Designing a minibinder against a Dyella STY0301 family protein

The target is a STY0301 family protein from Dyella, possibly a single domain of it.

Target sequence: MWWSKWLAPALALGISATTFAAPPHRYACPPALVDGQVKHAFLNVEAYDGPPEQQAALMGAETKDGVKWEFERPGDIYLICGYSGTSKTITVHAAKVTACKGTASPLAAYCD

Starting binder sequence: DAWLEFFEDLLELAEDYNMRVRRRIFKDFNGNEADEIEVFIYDKDDPDKILRALVFRKGPNKTEELYQAFIDRVLRIVEEQ

Folding the sequences together gives this model.
């Protein structure tokens, strides 16, 4: 007891973890395409290295939840966003990105 | 045959750059024949590392102008390393 200090409760570790919302992705396919009164949900994505008219379609790597593209050096990427019930697309220019992803749960596509 | 000349042009390009070119003919998930050219561009500093993996699918809407545009894009990627 001559060496023992009062056992202070170890409540000094009761610091709550600070929770930050994840930042939005730099570039993303819109979750819907509105065509007049009709709202079409996002369905699928293709990725191109440079303008899509140059036909340099990127081969994606299959993942458990979809597809991914990873770039050793920042790429100038174009997403062609497809929507359910229409042949219309939205093109997203994802400049200077190192990764792109298409997911099924949730249905989404984005680059950072 | 412009398609085969396009494939041969890419094969010749692969002799001058660190890249690999492969042609594949297969049945897609709809049972339609697909004929694709794949281009793998390797990092100039690491020959085991793929910088880009590209694909060009043969189709009735694919003109010789599009073949040349694809070659020009491949050249830009390899030369801008």
């Amino acid at each position: 007891m001559w060496w023992s200090k009062w056992l202070a409760p170890a409540l000094a570790l009761g610091i709550s973890a600070t929770t930050f919302a994840a930042p939005p992705h730099r570039y993303a396919c819109p979750p819907a395409l509105v065509d007049g009164q009709v709202k079409h949900a996002f369905l699928n994505v293709e990725a191109y290295d440079g303008p899509p008219e140059q036909q340099a379609a990127l081969m994606g790597a299959e993942t458990k939840d979809g597809v991914k593209w990873e770039f050793e050096r920042p790429g100038d990427i174009y997403l062609i966003c497809g929507y359910s019930g229409t042949s219309k697309t939205i093109t997203v220019h994802a400049a200077k990105v190192t990764a792109c992803k298409g997911t099924a749960s949730p249905l989404a596509a984005y680059c950072d | 045959d412009a398609w085969l000349e396009f494939f041969e042009d890419l094969l010749e390009l692969a002799e001058d750059y660190n890249m690999r070119v492969r042609r594949r003919i297969f049945k897609d998930f709809n049972g339609n024949e697909a004929d694709e050219i794949e281009v793998f561009i390797y990092d100039k500093d690491d020959p085991d590392k793929i910088l880009r993996a590209l694909v060009f699918r043969k189709g009735p809407n694919k003109t010789e102008e599009l073949y040349q545009a694809f070659i020009d894009r491949v050249l830009r990627i390899v030369e801008e390393q």

All structures and binding effects described here come from a computer model, not from measurement.

The first trial makes the binder replacements Y17H and K49P. Binding is predicted to be severely impaired, and the starting design remains the current lead. In the lead, binder Y17 has no steady target contact, while K49 rests against target E72 and forms a salt bridge with it. Proline removes that charge and constrains the loop, but the variant has no reliable pose, so the cause is uncertain.

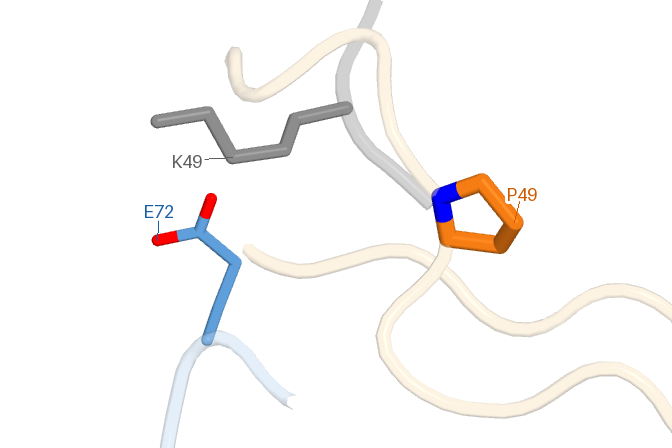
K49P near target E72, overlaid on the earlier pose, with the old side chain gray, the new one orange and target residues blue. In every panel, a dashed line is a polar contact in that particular model; the text goes by what most predictions agree on, which may be fewer bonds.

If K44E, L54N and K62N are made next, binding is likely to be much poorer, so the lead stands. Binder K44 only grazes target R73, L54 on strand 3 lies against target A56 and L58, and K62 hydrogen-bonds to target Q55. The model cannot place the variant with confidence. A polar asparagine may suit the nonpolar patch at A56 and L58 badly, though it is not tested alone.

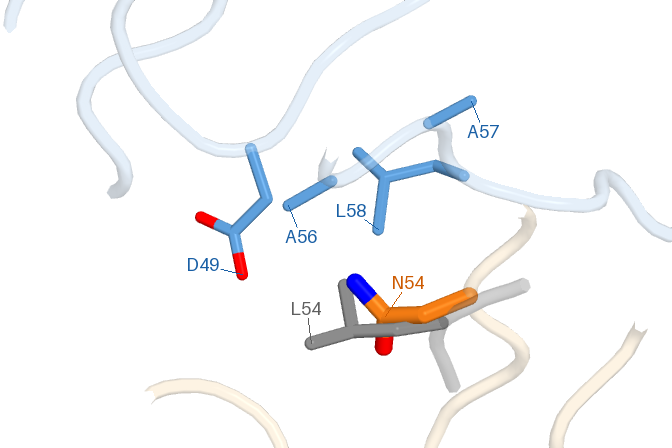
L54N with target D49, A56, A57 and L58.

For K49F with K62R, predicted binding moves sharply downward, and both are dropped. Binder F49 still touches target E72 but cannot form the salt bridge. Binder R62 keeps the hydrogen bond to target Q55 but loses lysine's packing there. Either loss could contribute.

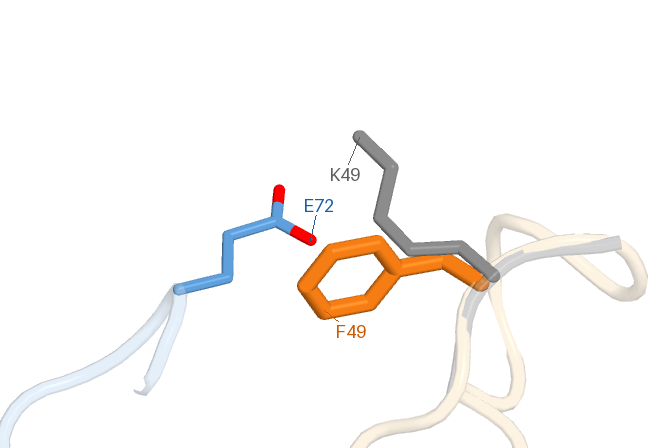
K49F beside target E72.

Checked in silico, R52I with V55I looks like a major downgrade and is set aside. Binder R52 forms a salt bridge with target D49, leans on target F71 and hydrogen-bonds to the backbone of target R73. Isoleucine can supply neither polar interaction. Binder V55 pairs backbone to backbone with target A57 and touches target M59, where extra bulk might intrude. No dependable pose emerges to test either idea.

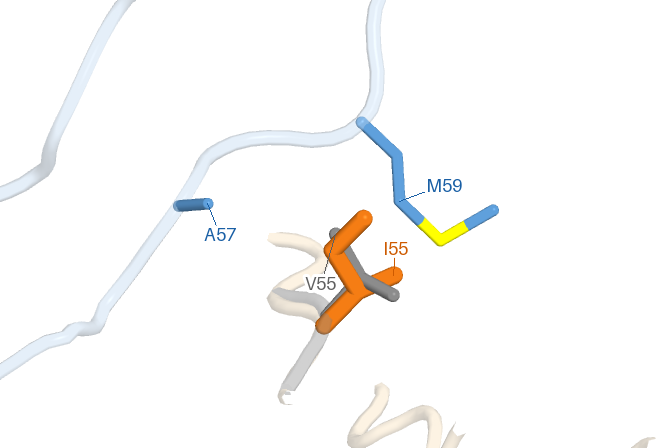
V55I with target A57 and M59, overlaid on the earlier pose.

Under V55F, A69R and R73E, modelled binding is badly impaired, and the lead is unchanged. Binder R73 on helix 2 engages target D49 through a salt bridge and a hydrogen bond to its backbone, so glutamate would put like charges together. The other replacements add bulk at binder V55, beside the strand pairing, and A69, near target E53 and Q54. Without a trustworthy pose, these remain possible explanations only.

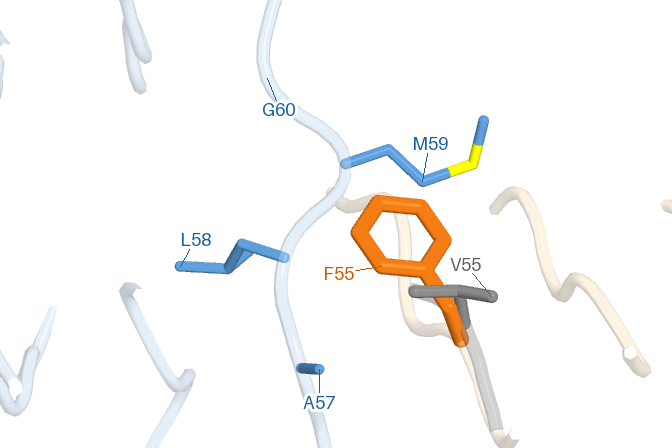
V55F with target A57, L58, M59 and G60, overlaid on the earlier pose.

With F29K, A53K and L66S, binding is likely to be better, and this variant becomes the current lead. Binder position 29 has no steady target contact before or after. Binder K53 keeps alanine's backbone hydrogen bond and packing with target M59, and S66 touches target Q55 as leucine did. Binder A69 now rests on target Q54, while K49 loses its salt bridge to target E72, suggesting that bridge is dispensable. No single replacement can take the credit.

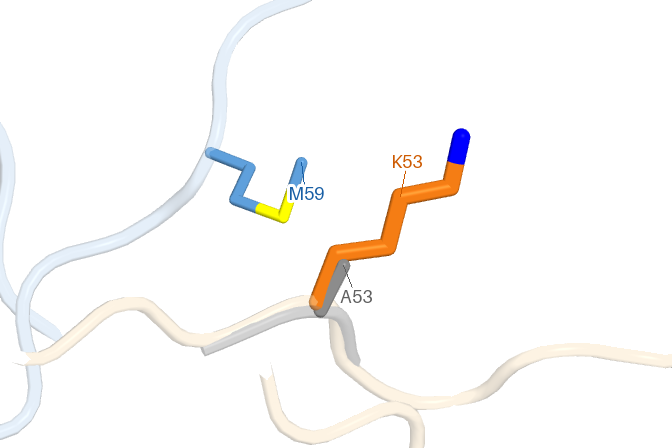
A53K beside target M59.

E38Q, L51H and L54V send predicted binding steeply downward and are discarded. In the lead, binder E38 on strand 2 lies against target M59, L51 brushes target R73, and L54 covers target A56 and L58. The shorter valine may cover that patch less well, but the variant's placement is too uncertain to say.

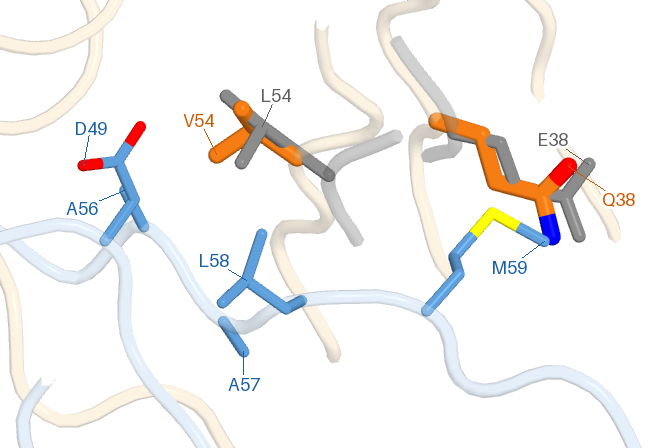
L54V and E38Q with target D49, A56, A57, L58 and M59, overlaid on the earlier pose.

In silico, E36R, K53A and F56L look like a downgrade, so the lead stays. Binder R36 gains a faint contact with target M59, A53 keeps the backbone bond and packing with M59, and L56 still meets target Q55. Binder K49 even regains its salt bridge with target E72. These contacts do not explain the decline, although the result fits a preference for lysine at binder position 53.

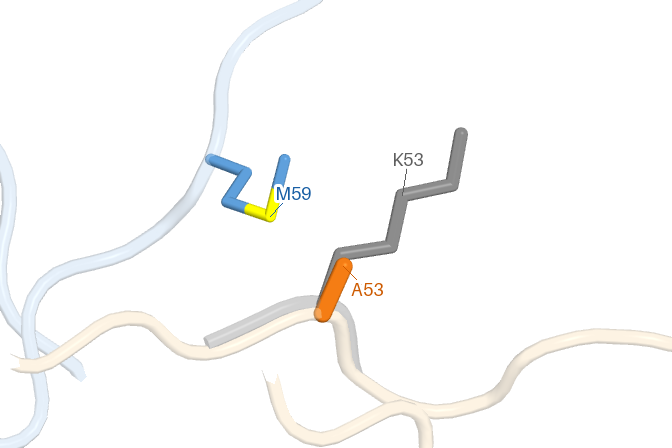
K53A beside target M59.

Binding under L51M and L54I is predicted to be greatly impaired, and neither is kept. Binder L51 only skims target R73, whereas L54 sits on target A56 and L58. Both replacements stay hydrophobic, yet the model finds no convincing pose. The lead's contacts offer no clear reason.

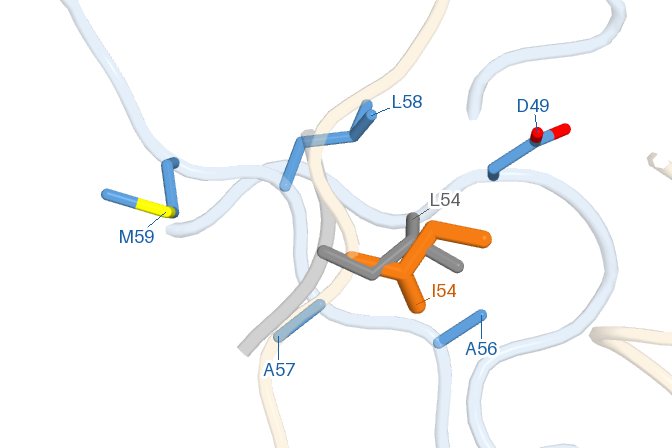
L54I with target D49, A56, A57, L58 and M59, overlaid on the earlier pose.

If E38K and F70Y are made, binding is expected to be far poorer, and the lead holds. E38K reverses a charge beside target M59. F70Y adds a hydroxyl to the helix 2 ring that lies against target Q55 and A56, where it may lack room or a partner. The pose is unreliable, and the two effects cannot be separated.

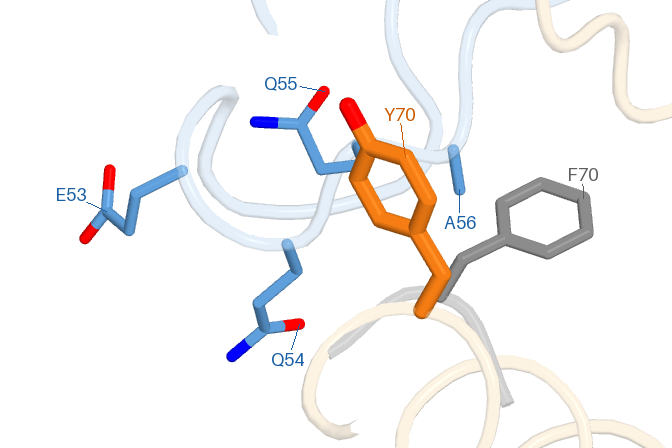
F70Y with target E53, Q54, Q55 and A56, overlaid on the earlier pose.

For F56I with R76Q, predicted binding moves upward, and both join the current lead. Binder I56 touches target Q55 as phenylalanine did, and Q76, like arginine, only grazes target Q54. Binder R73 gains contact with target G50 and gives up a hydrogen bond to Q54. Isoleucine's branched side chain generally suits strands and may steady strand 3, but the contacts leave the gain largely unexplained.

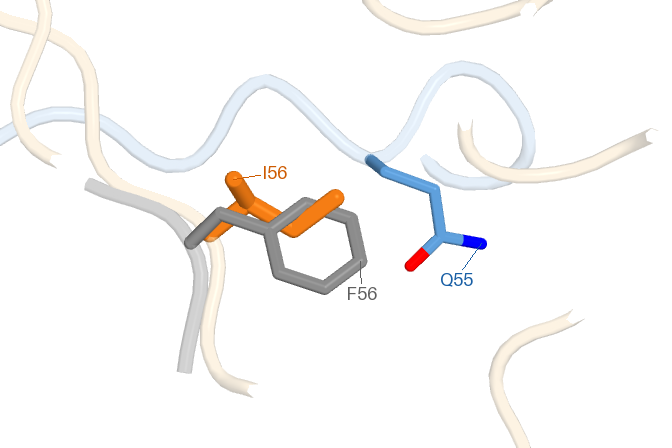
F56I beside target Q55.

Checked in silico, L54I with E80K looks like a wash, and the lead is retained. Binder I54 keeps leucine's contact with target A56 and adds target A57. Binder K80 preserves a backbone hydrogen bond with target R73. Isoleucine can thus be tolerated at position 54, so its earlier failure may reflect L51M or the different lead it was made in.

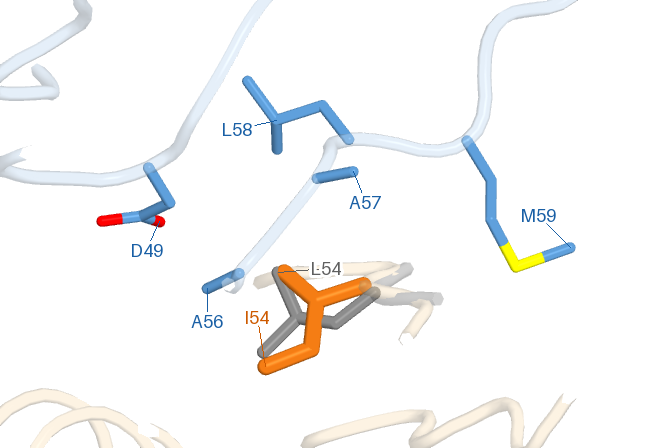
L54I with target D49, A56, A57, L58 and M59.

Under K49S and F70Y, computed binding is heavily impaired, and both are rejected. Binder S49 trades packing on target E72 for a hydrogen bond. Binder Y70 still lies on target Q55 and A56 but loses the lead's backbone hydrogen bond with target Q54, and S66 slips off Q55. This suggests that tyrosine shifts how helix 2 sits, though K49S may also contribute.

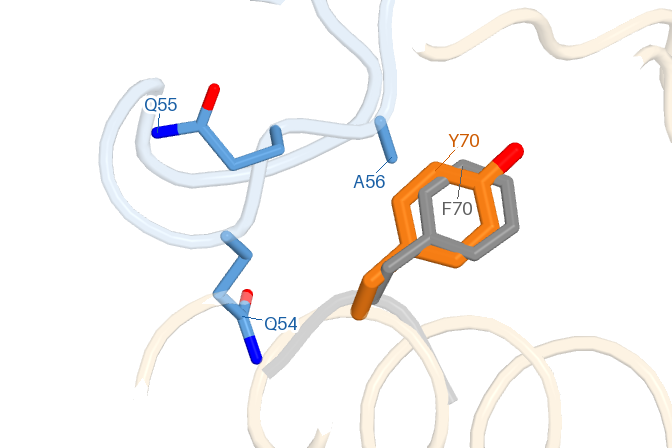
F70Y with target Q54, Q55 and A56.

With R73K and E80K, binding is likely to be poorer, so the lead remains. Binder K73 keeps the salt bridge and hydrogen bond with target D49 but no longer reaches target G50 or Q54. Binder K80 has no steady contact, and F70 loses its backbone bond with Q54. Since E80K was tolerated alongside L54I, R73K is the likelier cause. Arginine's broad, flat end seems to offer more here than charge alone.

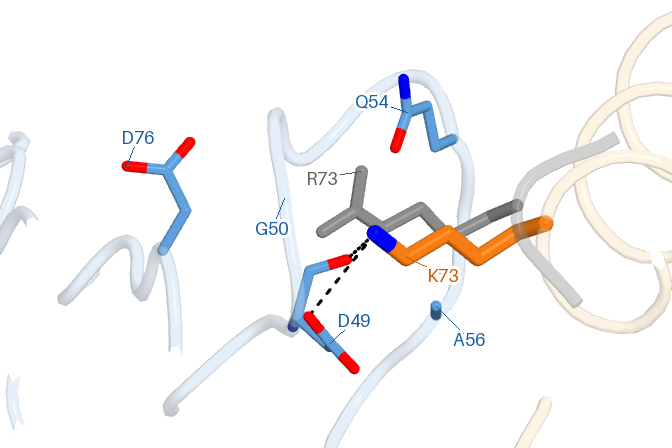
R73K with target D49, G50, Q54, A56 and D76.

K62Y and Q81Y take predicted binding a long way downward and are not carried forward. Binder Y62 adds a hydrogen bond to lysine's packing on target Q55, and Y81 rests on target R73, which glutamine hardly reached. Binder S66 exchanges its packing on Q55 for a backbone hydrogen bond. These contacts do not account for the drop, and they show that added contacts need not improve a prediction.

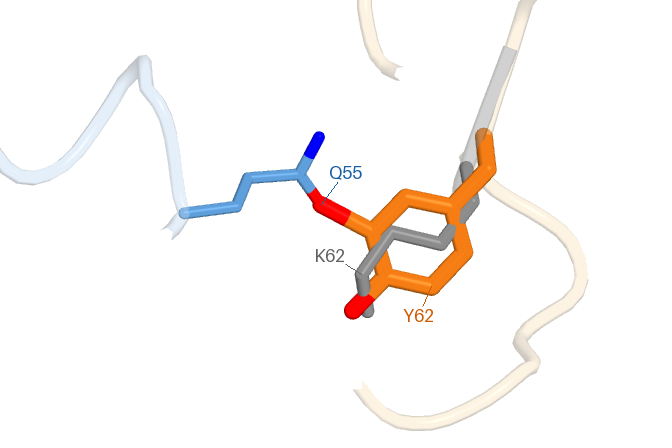
K62Y beside target Q55, with the old binder overlaid on the new pose.

In silico, I50E, A69L and R73L look like a severe downgrade, leaving the lead in place. Leucine at binder position 73 cannot reproduce arginine's polar bonds with target D49. Binder L69 adds bulk where alanine meets target Q54, and E50 brings a negative charge near target E72. Each could hurt, but no credible pose is available to distinguish them.

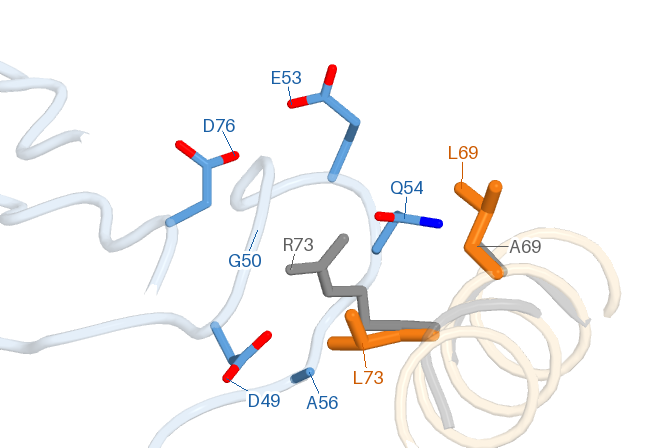
R73L and A69L with target D49, G50, E53, Q54, A56 and D76, overlaid on the earlier pose.

Binding under K49E and L54F is predicted to be strongly impaired, and the pair is dropped. Binder E49 sits close to the like-charged target E72. Binder F54 spreads beyond target A56 to D49 and L58, while binder R73 loses touch with target G50. Repulsion and crowding near the arginine are both plausible causes.

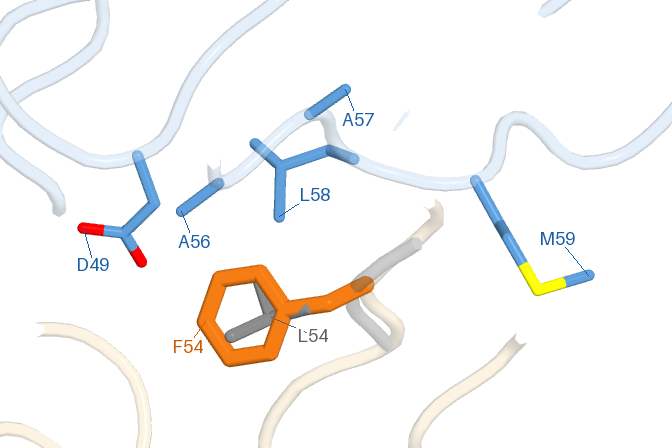
L54F with target D49, A56, A57, L58 and M59.

If F70Y and D72A are made, binding is expected to be much poorer, and the lead is kept. Binder Y70 again loses the backbone bond with target Q54, and both I56 and S66 come away from target Q55. Binder A72 gives up only a marginal contact with Q54. F70Y has now fared badly with three different partners, which points to the added hydroxyl.

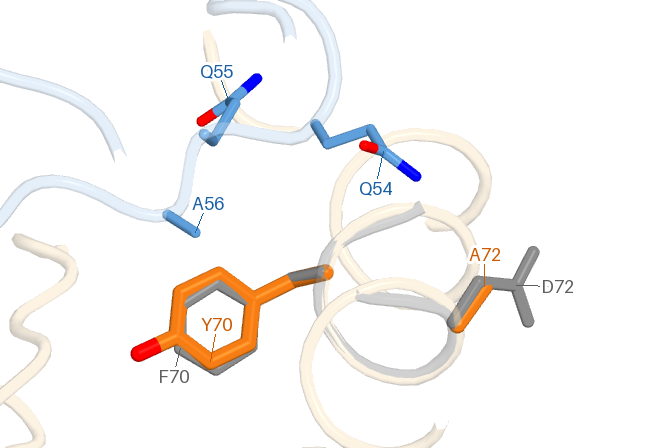
F70Y and D72A with target Q54, Q55 and A56.

For I56A with E80R, predicted binding falls sharply, and neither is adopted. Binder A56 no longer holds target Q55, and S66 loses its contact there too. Binder R80 only grazes target R73, without the earlier backbone bond. Alanine is probably too small to support Q55, although the arginine may share the blame.

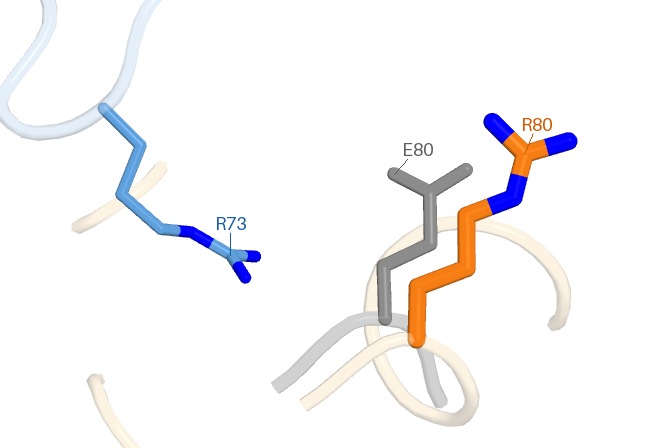
E80R beside target R73.

The best design overall is the lead from trial 11, carrying F29K, A53K, F56I, L66S and R76Q. It has a confidently modelled interface and is predicted to bind far better than the start.

Final binder sequence: DAWLEFFEDLLELAEDYNMRVRRRIFKDKNGNEADEIEVFIYDKDDPDKILRKLVIRKGPNKTEESYQAFIDRVLQIVEEQ

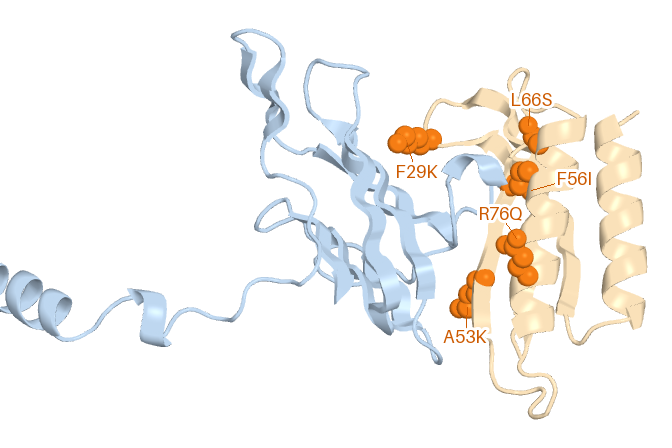
The final complex, with the target pale blue, the binder pale orange and side chains that differ from the start as orange spheres.

The predictions favor a binder whose strand 3 pairs with the target backbone, through binder K53 to target M59 and binder V55 to target A57. Binder E38 and F40 also rest on M59. Position 54 appears to need a medium hydrophobic side chain, leucine or in one setting isoleucine, over target A56. Target D49 is best served by arginines at binder positions 52 and 73, with I77 alongside. Target Q54 and Q55 are held by binder I56, K62, small side chains at 66 and 69, and phenylalanine at 70. Binder K49 lies against target E72, and E80 makes a backbone bond with target R73.

The predictions disfavor tyrosine at binder position 70 and replacing either of those arginines. They also argue against extra bulk at 55 or 69, polar or aromatic side chains at 54, alanine at 56, and negative charge facing target E72. Because every trial combines replacements, these preferences are inferences, best supported where the same position gives the same result with different partners.